# Fitting an antibody around a histidine on a DUF3253 protein

A histidine sits at the end of a helix in this DUF3253 domain-containing protein, just where the chain turns into a loop. The antibody Fv followed here was modelled reaching for it with both its heavy and light chains. Nothing was tested at the bench, so every structure and every effect on binding is a prediction.

Target sequence: MTTILHSPTLDSILMVEEALQHMNYPKKTELWKALPKKMMYQTFCLIIDYLEQSGKLLMDKDGRIVWTWNPTMIKKIQKPGVKLR

Starting Fv: VH: DVQLQESGPSLVKPSQTLSLTCSVTGDSVTSDSWSWIRKFPGNRLEYMGYVGKRGWVYYNPSLKSRISITRDTSKNQYYLDLNSVTTEDTATYYCANHSLKYWGQGTLVTVSA VL: DIVLTQSPATLSVTPGNSVSLSCRASQSIYQFLHWYQQKSHESPRLLIKFANTLESGIPSRFSGSGSGTDFTLSINSVETEDFGMYFCQQANLLPHTFGGGTKLEIK

Modelled complex:
């Protein structure tokens, strides 16, 4: 039997982000179990890796997740004269 | 500045569907996640679930697929449907925002023949 | 699900005295505990978030402490407006869960 690794959809990534924002400091498995829609654990792990690489979360040494994305902070560091949409 | 208000019938017969509306003002229903919570007689609170910014819904497993949470972005409202109710579903139902900081005033729903 | 056990169930106090309310979690929830007040015929009001952070607009006589599994809400010099129900809520995991409440009543 051959297993093909599936790429996450944008909607699935956003779903994981939102579920994570309803929790604080969960393990990957705790977050995965609480997702609105079931997904393969391997796909979920790809999403978590992507979010970590993009700076939206941090993993601690015990495998727990800290959500670090702060769009309000981005607005505070916006330089004068730069217009964002 | 965010305000929430529950509406719907105060009496529902057993085996029917309990349907409630939450009207949101001061924010768009699509800009946050929105929750339903209920308080039973005897002061036990239960988190029922949420509808998210993109319409994904989380349901408390305790409700065993009896629950449906939907929204209507044009009316700035979201809804609770609870199927096959029994007298044990008698409670005060609250809508609330993501952080459970802003709550509606609550609506008592009695399930009785 | 994470069970929160509040004690005592009822606490009678004379206004002006100080009280402490307990909330114990069935597993560590770190600091991710909130405290609410609910008076008769009102919705819950958030008092303390993340165990010890006073919500904006809440009187400073309220304070919270604890982490892990044991948490305390303290009210210094209880006022007549403080009587009602108090609930703890864990924000660690879904589903969020609530304690059974402590009724604060006049002695």
């Amino acid at each position: 039997m051959t297993t093909i690794l599936h790429s996450p959809t944008l909607d699935s990534i956003l779903m994981v982000e939102e579920a994570l924002q309803h929790m604080n400091y969960p393990k990957k498995t705790e977050l995965w179990k609480a997702l609105p829609k079931k997904m393969m654990y391997q796909t979920f792990c790809l999403i978590i890796d992507y979010l970590e690489q993009s700076g939206k979360l941090l993993m601690d040494k015990d495998g727990r997740i800290v959500w670090t994305w702060n769009p309000t902070m981005i607005k505070k560091i916006q330089k004068p004269g730069v217009k964002l949409r | 500045d965010v305000q929430l208000q529950e509406s719907g019938p105060s009496l529902v017969k057993p085996s029917q569907t309990l349907s409630l509306t939450c009207s949101v003002t001061g924010d768009s229903v699509t800009s946050d996640s929105w929750s339903w919570i209920r308080k039973f007689p005897g002061n036990r609170l239960e988190y029922m679930g949420y509808v998210g910014k993109r319409g994904w819904v989380y349901y408390n497993p305790s409700l065993k697929s009896r629950i449906s949470i939907t929204r209507d972005t044009s009316k700035n409202q979201y809804y609770l449907d609870l199927n096959s109710v029994t007298t044990e579903d008698t409670a005060t139902y609250y809508c609330a925002n993501h952080s459970l900081k802003y709550w509606g005033q609550g609506t008592l729903v009695t399930v009785s023949a | 699900d994470i069970v929160l056990t509040q004690s005592p169930a009822t606490l009678s106090v004379t206004p002006g005295n100080s009280v402490s309310l307990s909330c114990r979690a069935s597993q560590s929830i770190y600091q991710f505990l909130h405290w609410y007040q609910q008076k008769s015929h009102e919705s819950p009001r958030l008092l303390i978030k993340f165990a010890n952070t006073l919500e904006s607009g809440i009187p400073s006589r309220f304070s919270g402490s604890g982490s892990g599994t044991d948490f305390t809400l303290s009210i210094n010099s209880v006022e007549t407006e403080d009587f009602g129900m108090y609930f703890c809520q864990q924000a660690n995991l879904l589903p969020h869960t609530f304690g059974g409440g402590t009724k604060l009543e006049i002695k």

Numbering runs sequentially along each chain, not by an antibody scheme. Binder residues are labelled heavy or light, and the others belong to the target.

The histidine was H22. The heavy chain covered the helix leading up to it, including D11, L14 and E18, while the light chain faced the loop from M23 to P26. Each variant was compared with the parent sequence, the best design up to that point, and its changes were kept only if it came out ahead.

## 1. Light Y30P

Light Y30, in CDR-L1, lay against Y25 and hydrogen-bonded to R64. Taken on its own, the change to proline appeared to strongly disfavor predicted binding. Proline only grazed Y25, and new heavy-chain contacts with D11 and E18 did not compensate. The small ring probably lacked the reach to span both of tyrosine's partners.

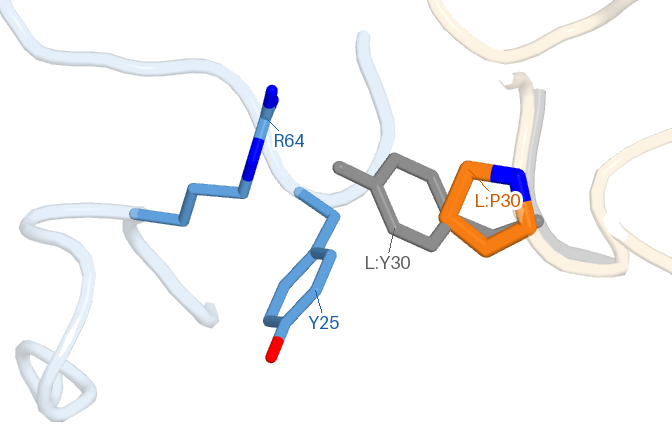
Light Y30P beside Y25 and R64, with the old side chain gray, the new one orange and target residues blue. Dashes in these pictures mark polar contacts in a single prediction; the description keeps to bonds found in a majority of the models.

## 2. Light A91D

Light A91, in CDR-L3, hydrogen-bonded to N24 through its backbone. The binder with aspartate here was a stronger predicted hit and became the parent sequence. Light D91 kept that bond and added one from its side chain, though a few neighboring contacts shifted or disappeared. A polar group may suit the surroundings of this asparagine better than a methyl.

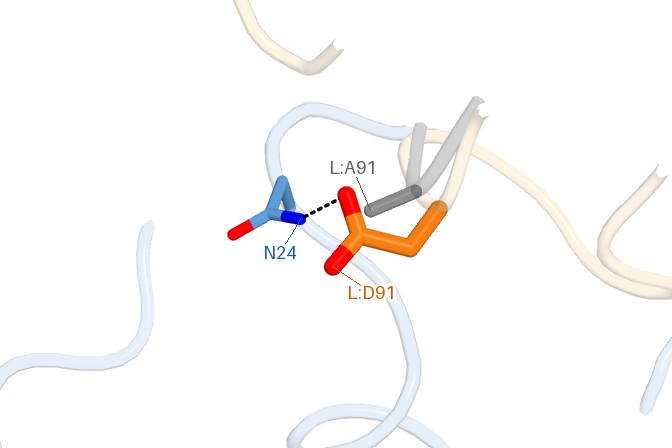
Light A91D next to N24.

## 3. Light F32Y/N92H

Light F32 rested against N24, and light N92 hydrogen-bonded to the backbone of N24 and Y25. F32Y/N92H left the modelled hold on the target tighter, and both changes were carried forward. Both new rings touched Y25, light H92 made two bonds to the backbone of N24, and light D91 gained another. Fuller coverage of the loop plausibly helped, but neither change can take the credit alone.

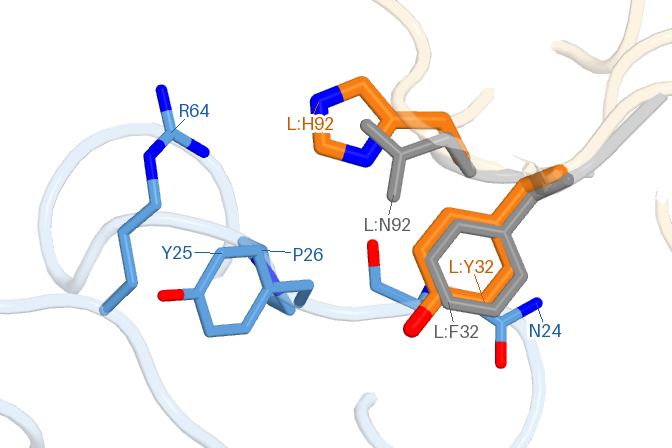
Light F32Y/N92H with N24, Y25, P26 and R64.

## 4. Light L93P

Light L93 nestled among M23, P26 and E30. By itself, proline appeared to weigh heavily against binding in the model. It kept only a faint contact with M23, and light L94 lost touch with A34. Leucine probably filled a largely nonpolar patch that proline could not reach across.

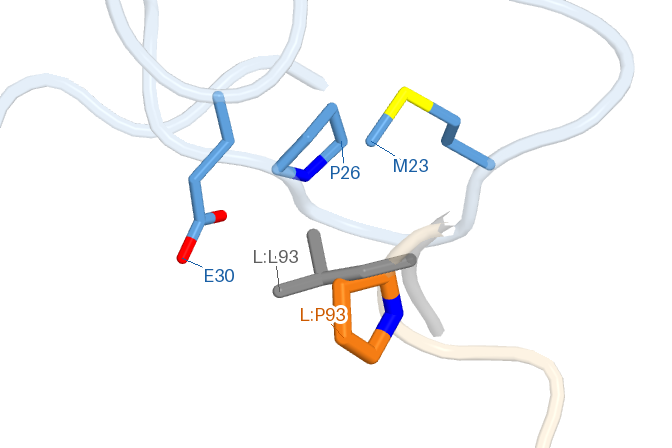
Light L93P with M23, P26 and E30.

## 5. Heavy S33N

Heavy S33, in CDR-H1, sat against H22 and hydrogen-bonded to it. The asparagine variant was a much weaker predicted hit than the parent sequence. Both contacts survived, but heavy H98 lost its bond to the backbone of Q21. The larger amide may have crowded the site, although the contacts hardly explain so large a drop.

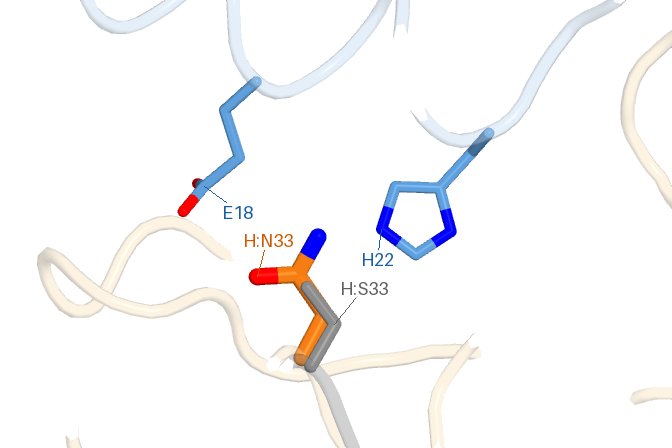
Heavy S33N near E18 and H22.

## 6. Light L94R

Light L94 touched H22, M23 and A34. L94R left the computed hold far looser. Arginine stayed against M23 and bonded to the backbone of A34, but it lost H22, and light L93 came away from M23 and P26. A long, charged side chain seems a poor fit for this mostly hydrophobic corner.

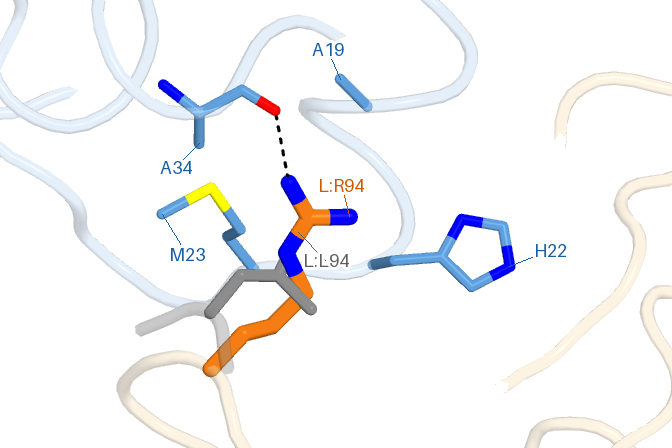
Light L94R among A19, H22, M23 and A34.

## 7. Heavy H98S/light Y30E

Heavy H98, in CDR-H3, lay against H22 and hydrogen-bonded to both it and the backbone of Q21. Light Y30 bridged Y25 and R64. Together, the changes appeared to sharply disfavor predicted binding. Serine only brushed H22, while glutamate kept Y25 but made no bond to R64, despite their opposite charges. Either loss could have been responsible.

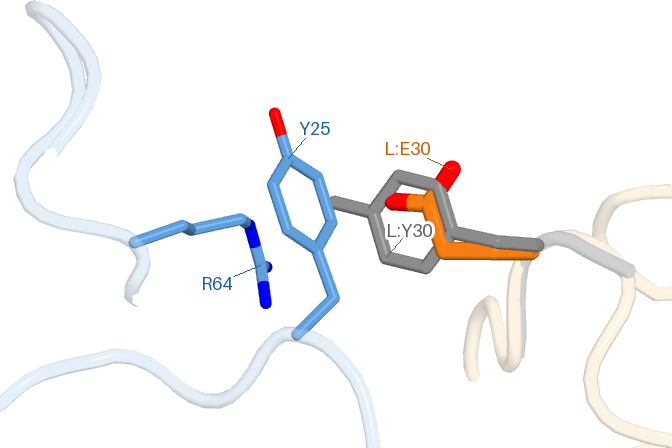
Light Y30E, one of the two changes, with Y25 and R64.

## 8. Light H92L

Light H92 leaned on Y25 and made two hydrogen bonds to the backbone of N24. With leucine, the binder was predicted to be a much weaker hit. The Y25 contact and the bond between backbones remained, but the side-chain bond was gone. Bulk alone was apparently not enough, and the position probably needed a polar group too.

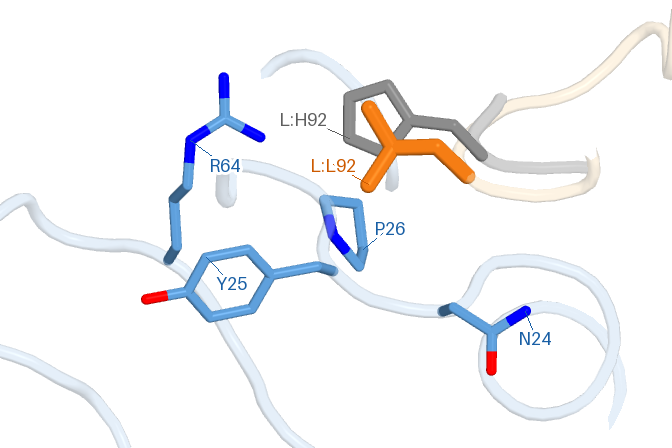
Light H92L with N24, Y25, P26 and R64.

## 9. Light Y30S/Y32W

Light Y30 engaged Y25 and R64, while light Y32 covered N24 and Y25. Y30S/Y32W loosened the modelled hold considerably. Tryptophan kept both partners at position 32, but serine made no lasting contact with the target. That points toward position 30, though the tryptophan was never tried separately.

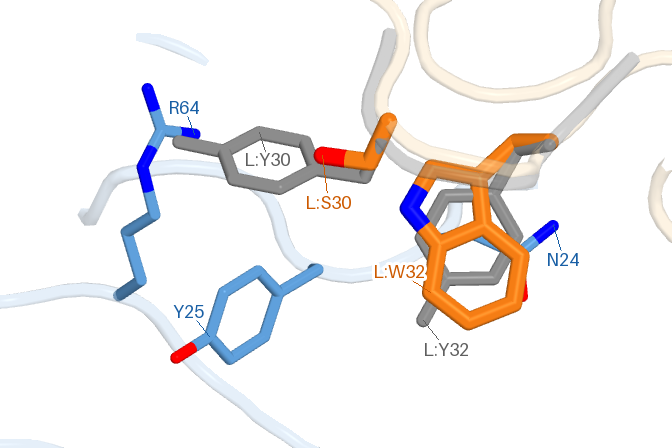
Light Y30S/Y32W beside N24, Y25 and R64.

## 10. Heavy R54E

Heavy R54, in CDR-H2, lay against L14 and bonded to E18 through its backbone. In the starting design it had also formed a salt bridge with D11. On its own, glutamate was predicted to disfavor binding severely. The variant could not be placed reliably on the target, so its contacts are unknown. Repulsion from the acidic D11 and E18 is a plausible cause.

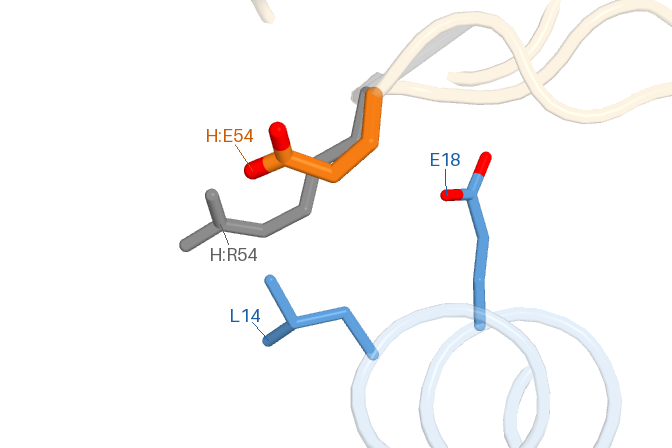
Heavy R54E near L14 and E18, with the variant laid onto the earlier design's pose.

## 11. Light Y30G

This change removed the light-chain side chain that met Y25 and R64. The glycine variant was a far weaker predicted hit than the parent sequence. Position 30 no longer held any stable contact, and no other contacts changed. Alongside the proline result, this suggests that the tyrosine's ring and hydroxyl were doing real work in the model.

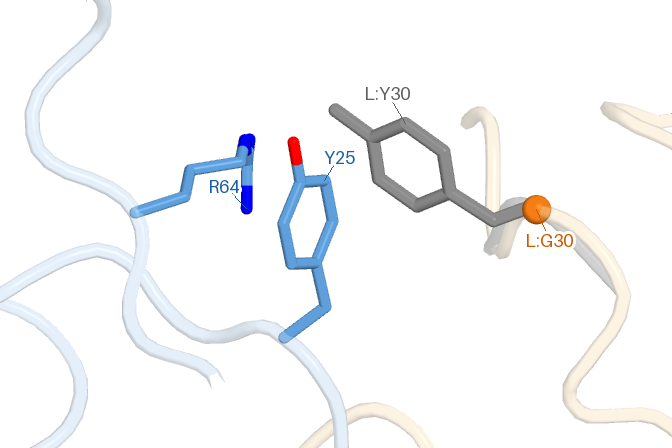
Light Y30G with Y25 and R64.

## 12. Heavy G55K

Heavy G55 only skimmed E18. G55K left the predicted hold about as it was, and the glycine stayed. Lysine made the same marginal contact without forming a salt bridge, while heavy W56 picked up a bond to the backbone of D11. The new charge probably sat too far from the target to matter.

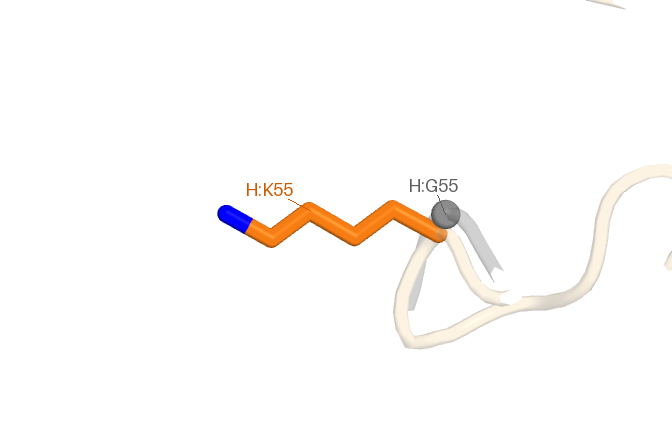
Heavy G55K, with no target residue close enough to be drawn.

## 13. Heavy W56Y/light D91S

Heavy W56 spread across D11, M15, P36 and K37, and light D91 made three hydrogen bonds with N24. As a pair, the changes appeared binding-neutral in the model and were not kept. Tyrosine retained all four partners and added a bond to D11, while serine preserved the bonds to N24. Each seemed able to do its predecessor's job, though offsetting effects cannot be excluded.

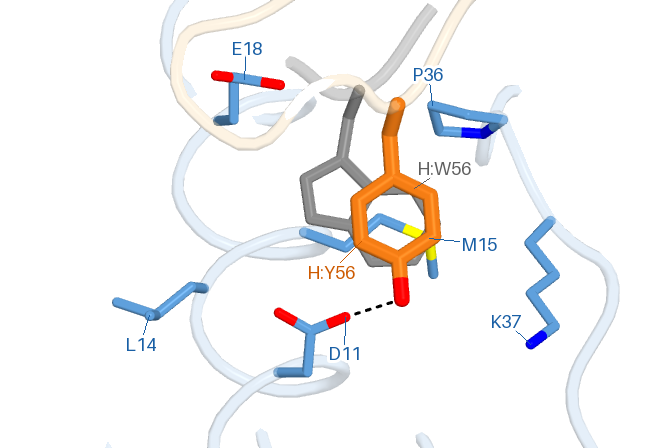
Heavy W56Y, one of the two changes, with D11, L14, M15, E18, P36 and K37.

## 14. Heavy Y58W

Heavy Y58, in CDR-H2, was by now only just in contact with A34. The binder with tryptophan was a stronger predicted hit and became the parent sequence. Heavy W58 hydrogen-bonded to the backbone of A34. Its indole NH probably reached a carbonyl that the tyrosine hydroxyl had been poorly placed to use.

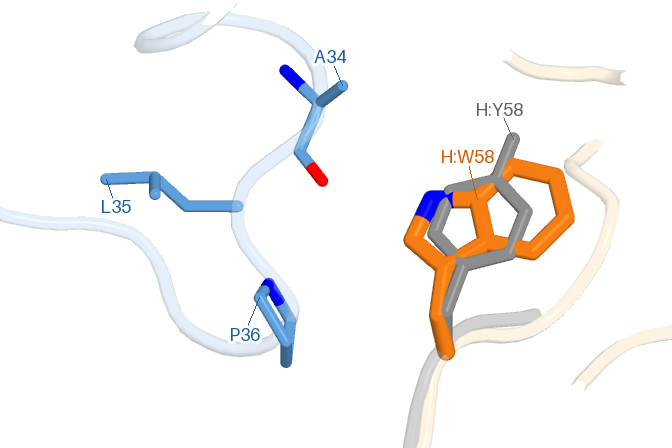
Heavy Y58W beside A34, L35 and P36.

## 15. Heavy S33T/R54S

Heavy S33 touched and hydrogen-bonded to H22, while heavy R54 met L14 and E18. S33T/R54S left the computed hold essentially unchanged and was not carried forward.

Threonine stayed against H22 without the hydrogen bond. Serine at 54 kept arginine's contacts and added a side-chain bond to E18. Elsewhere the heavy chain gained contacts with D11 and E18, and light L94 lost A34. Gains and losses may have cancelled, but a positive charge at 54 seemed dispensable in this pairing.

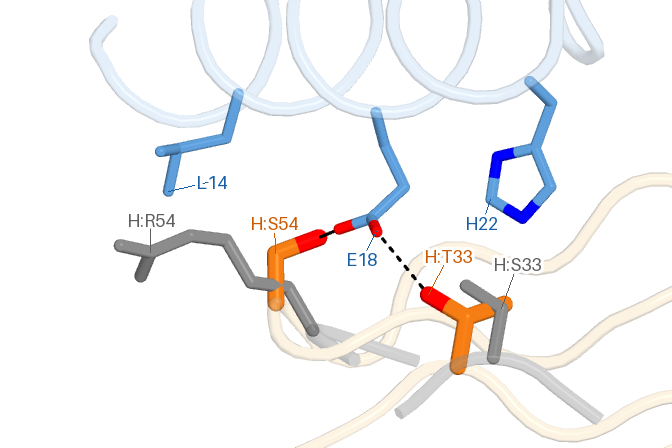
Heavy S33T/R54S with L14, E18 and H22.

## 16. Light L93Y

Light L93 still occupied the patch formed by M23, P26 and E30. Taken alone, tyrosine appeared to strongly disfavor predicted binding. Yet it kept all three partners and added a hydrogen bond to R64, so the contacts do not explain the result. The rigid ring may simply have fitted less well than leucine.

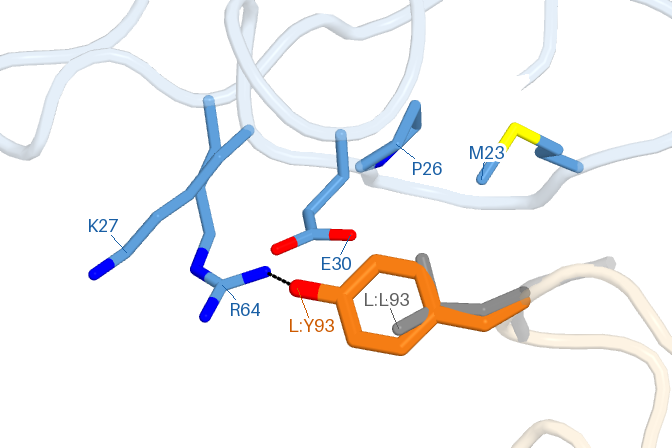
Light L93Y with M23, P26, K27, E30 and R64.

## 17. Light L93S

Here the light-chain leucine against M23, P26 and E30 gave way to a small polar residue. The serine variant was a much weaker predicted hit. Only a glancing contact with M23 remained. With proline and tyrosine also faring poorly, the patch seemed to select for leucine's size and shape as well as its hydrophobicity.

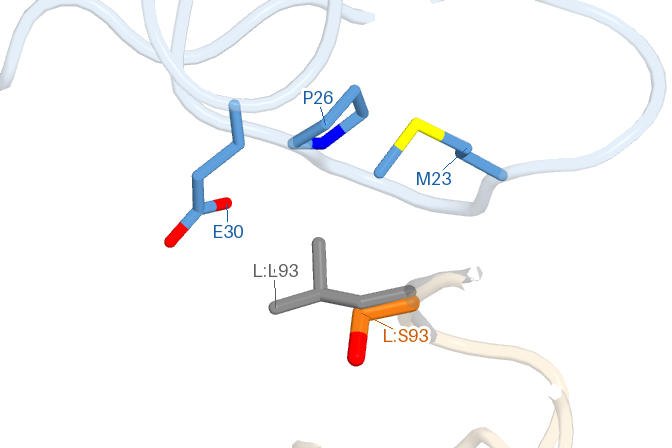
Light L93S with M23, P26 and E30.

## 18. Light D91Q

Light D91 bonded to N24 twice through its backbone and once through its side chain. D91Q left the modelled hold much as it was, so aspartate stayed. Glutamine kept the backbone bonds but lost the third. Neither the charge nor that side-chain bond therefore seemed essential, and aspartate's earlier advantage over alanine may have reflected polarity more generally.

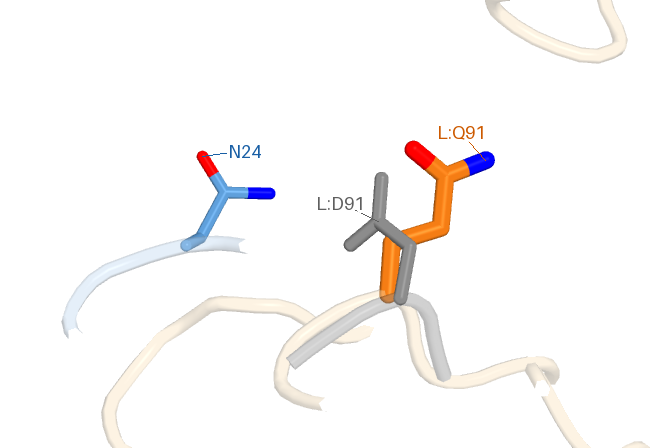
Light D91Q next to N24.

## What the predictions favor

The best design was variant 14, carrying heavy Y58W and light F32Y/A91D/N92H. It was predicted to bind far better than the starting Fv, with a confidently modelled interface.

Final Fv: VH: DVQLQESGPSLVKPSQTLSLTCSVTGDSVTSDSWSWIRKFPGNRLEYMGYVGKRGWVWYNPSLKSRISITRDTSKNQYYLDLNSVTTEDTATYYCANHSLKYWGQGTLVTVSA VL: DIVLTQSPATLSVTPGNSVSLSCRASQSIYQYLHWYQQKSHESPRLLIKFANTLESGIPSRFSGSGSGTDFTLSINSVETEDFGMYFCQQDHLLPHTFGGGTKLEIK

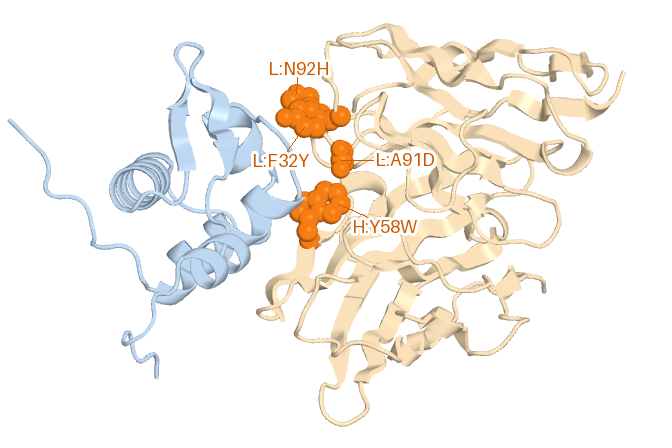
The final complex, with the target pale blue, the binder pale orange and side chains that differ from the start as orange spheres.

On the light chain, the predictions favor tyrosine at 30 to span Y25 and R64, an aromatic at 32, a polar residue at 91 and histidine at 92 to bond with the backbone of N24. Leucines at 93 and 94 suit the nonpolar surface around M23.

On the heavy chain, they favor a small residue at 33 beside H22, an aromatic at 56 over M15 and P36, and tryptophan at 58 to reach the backbone of A34. Heavy Y50, heavy H98 and light H96 completed the ring around H22, though none was changed in isolation.

The predictions argue against an acid at heavy 54, asparagine at heavy 33, arginine at light 94, leucine at light 92 and shortening light 30 or 93. They also caution against chasing hydrogen bonds, since a new one brought no predicted benefit when it came at the price of either leucine.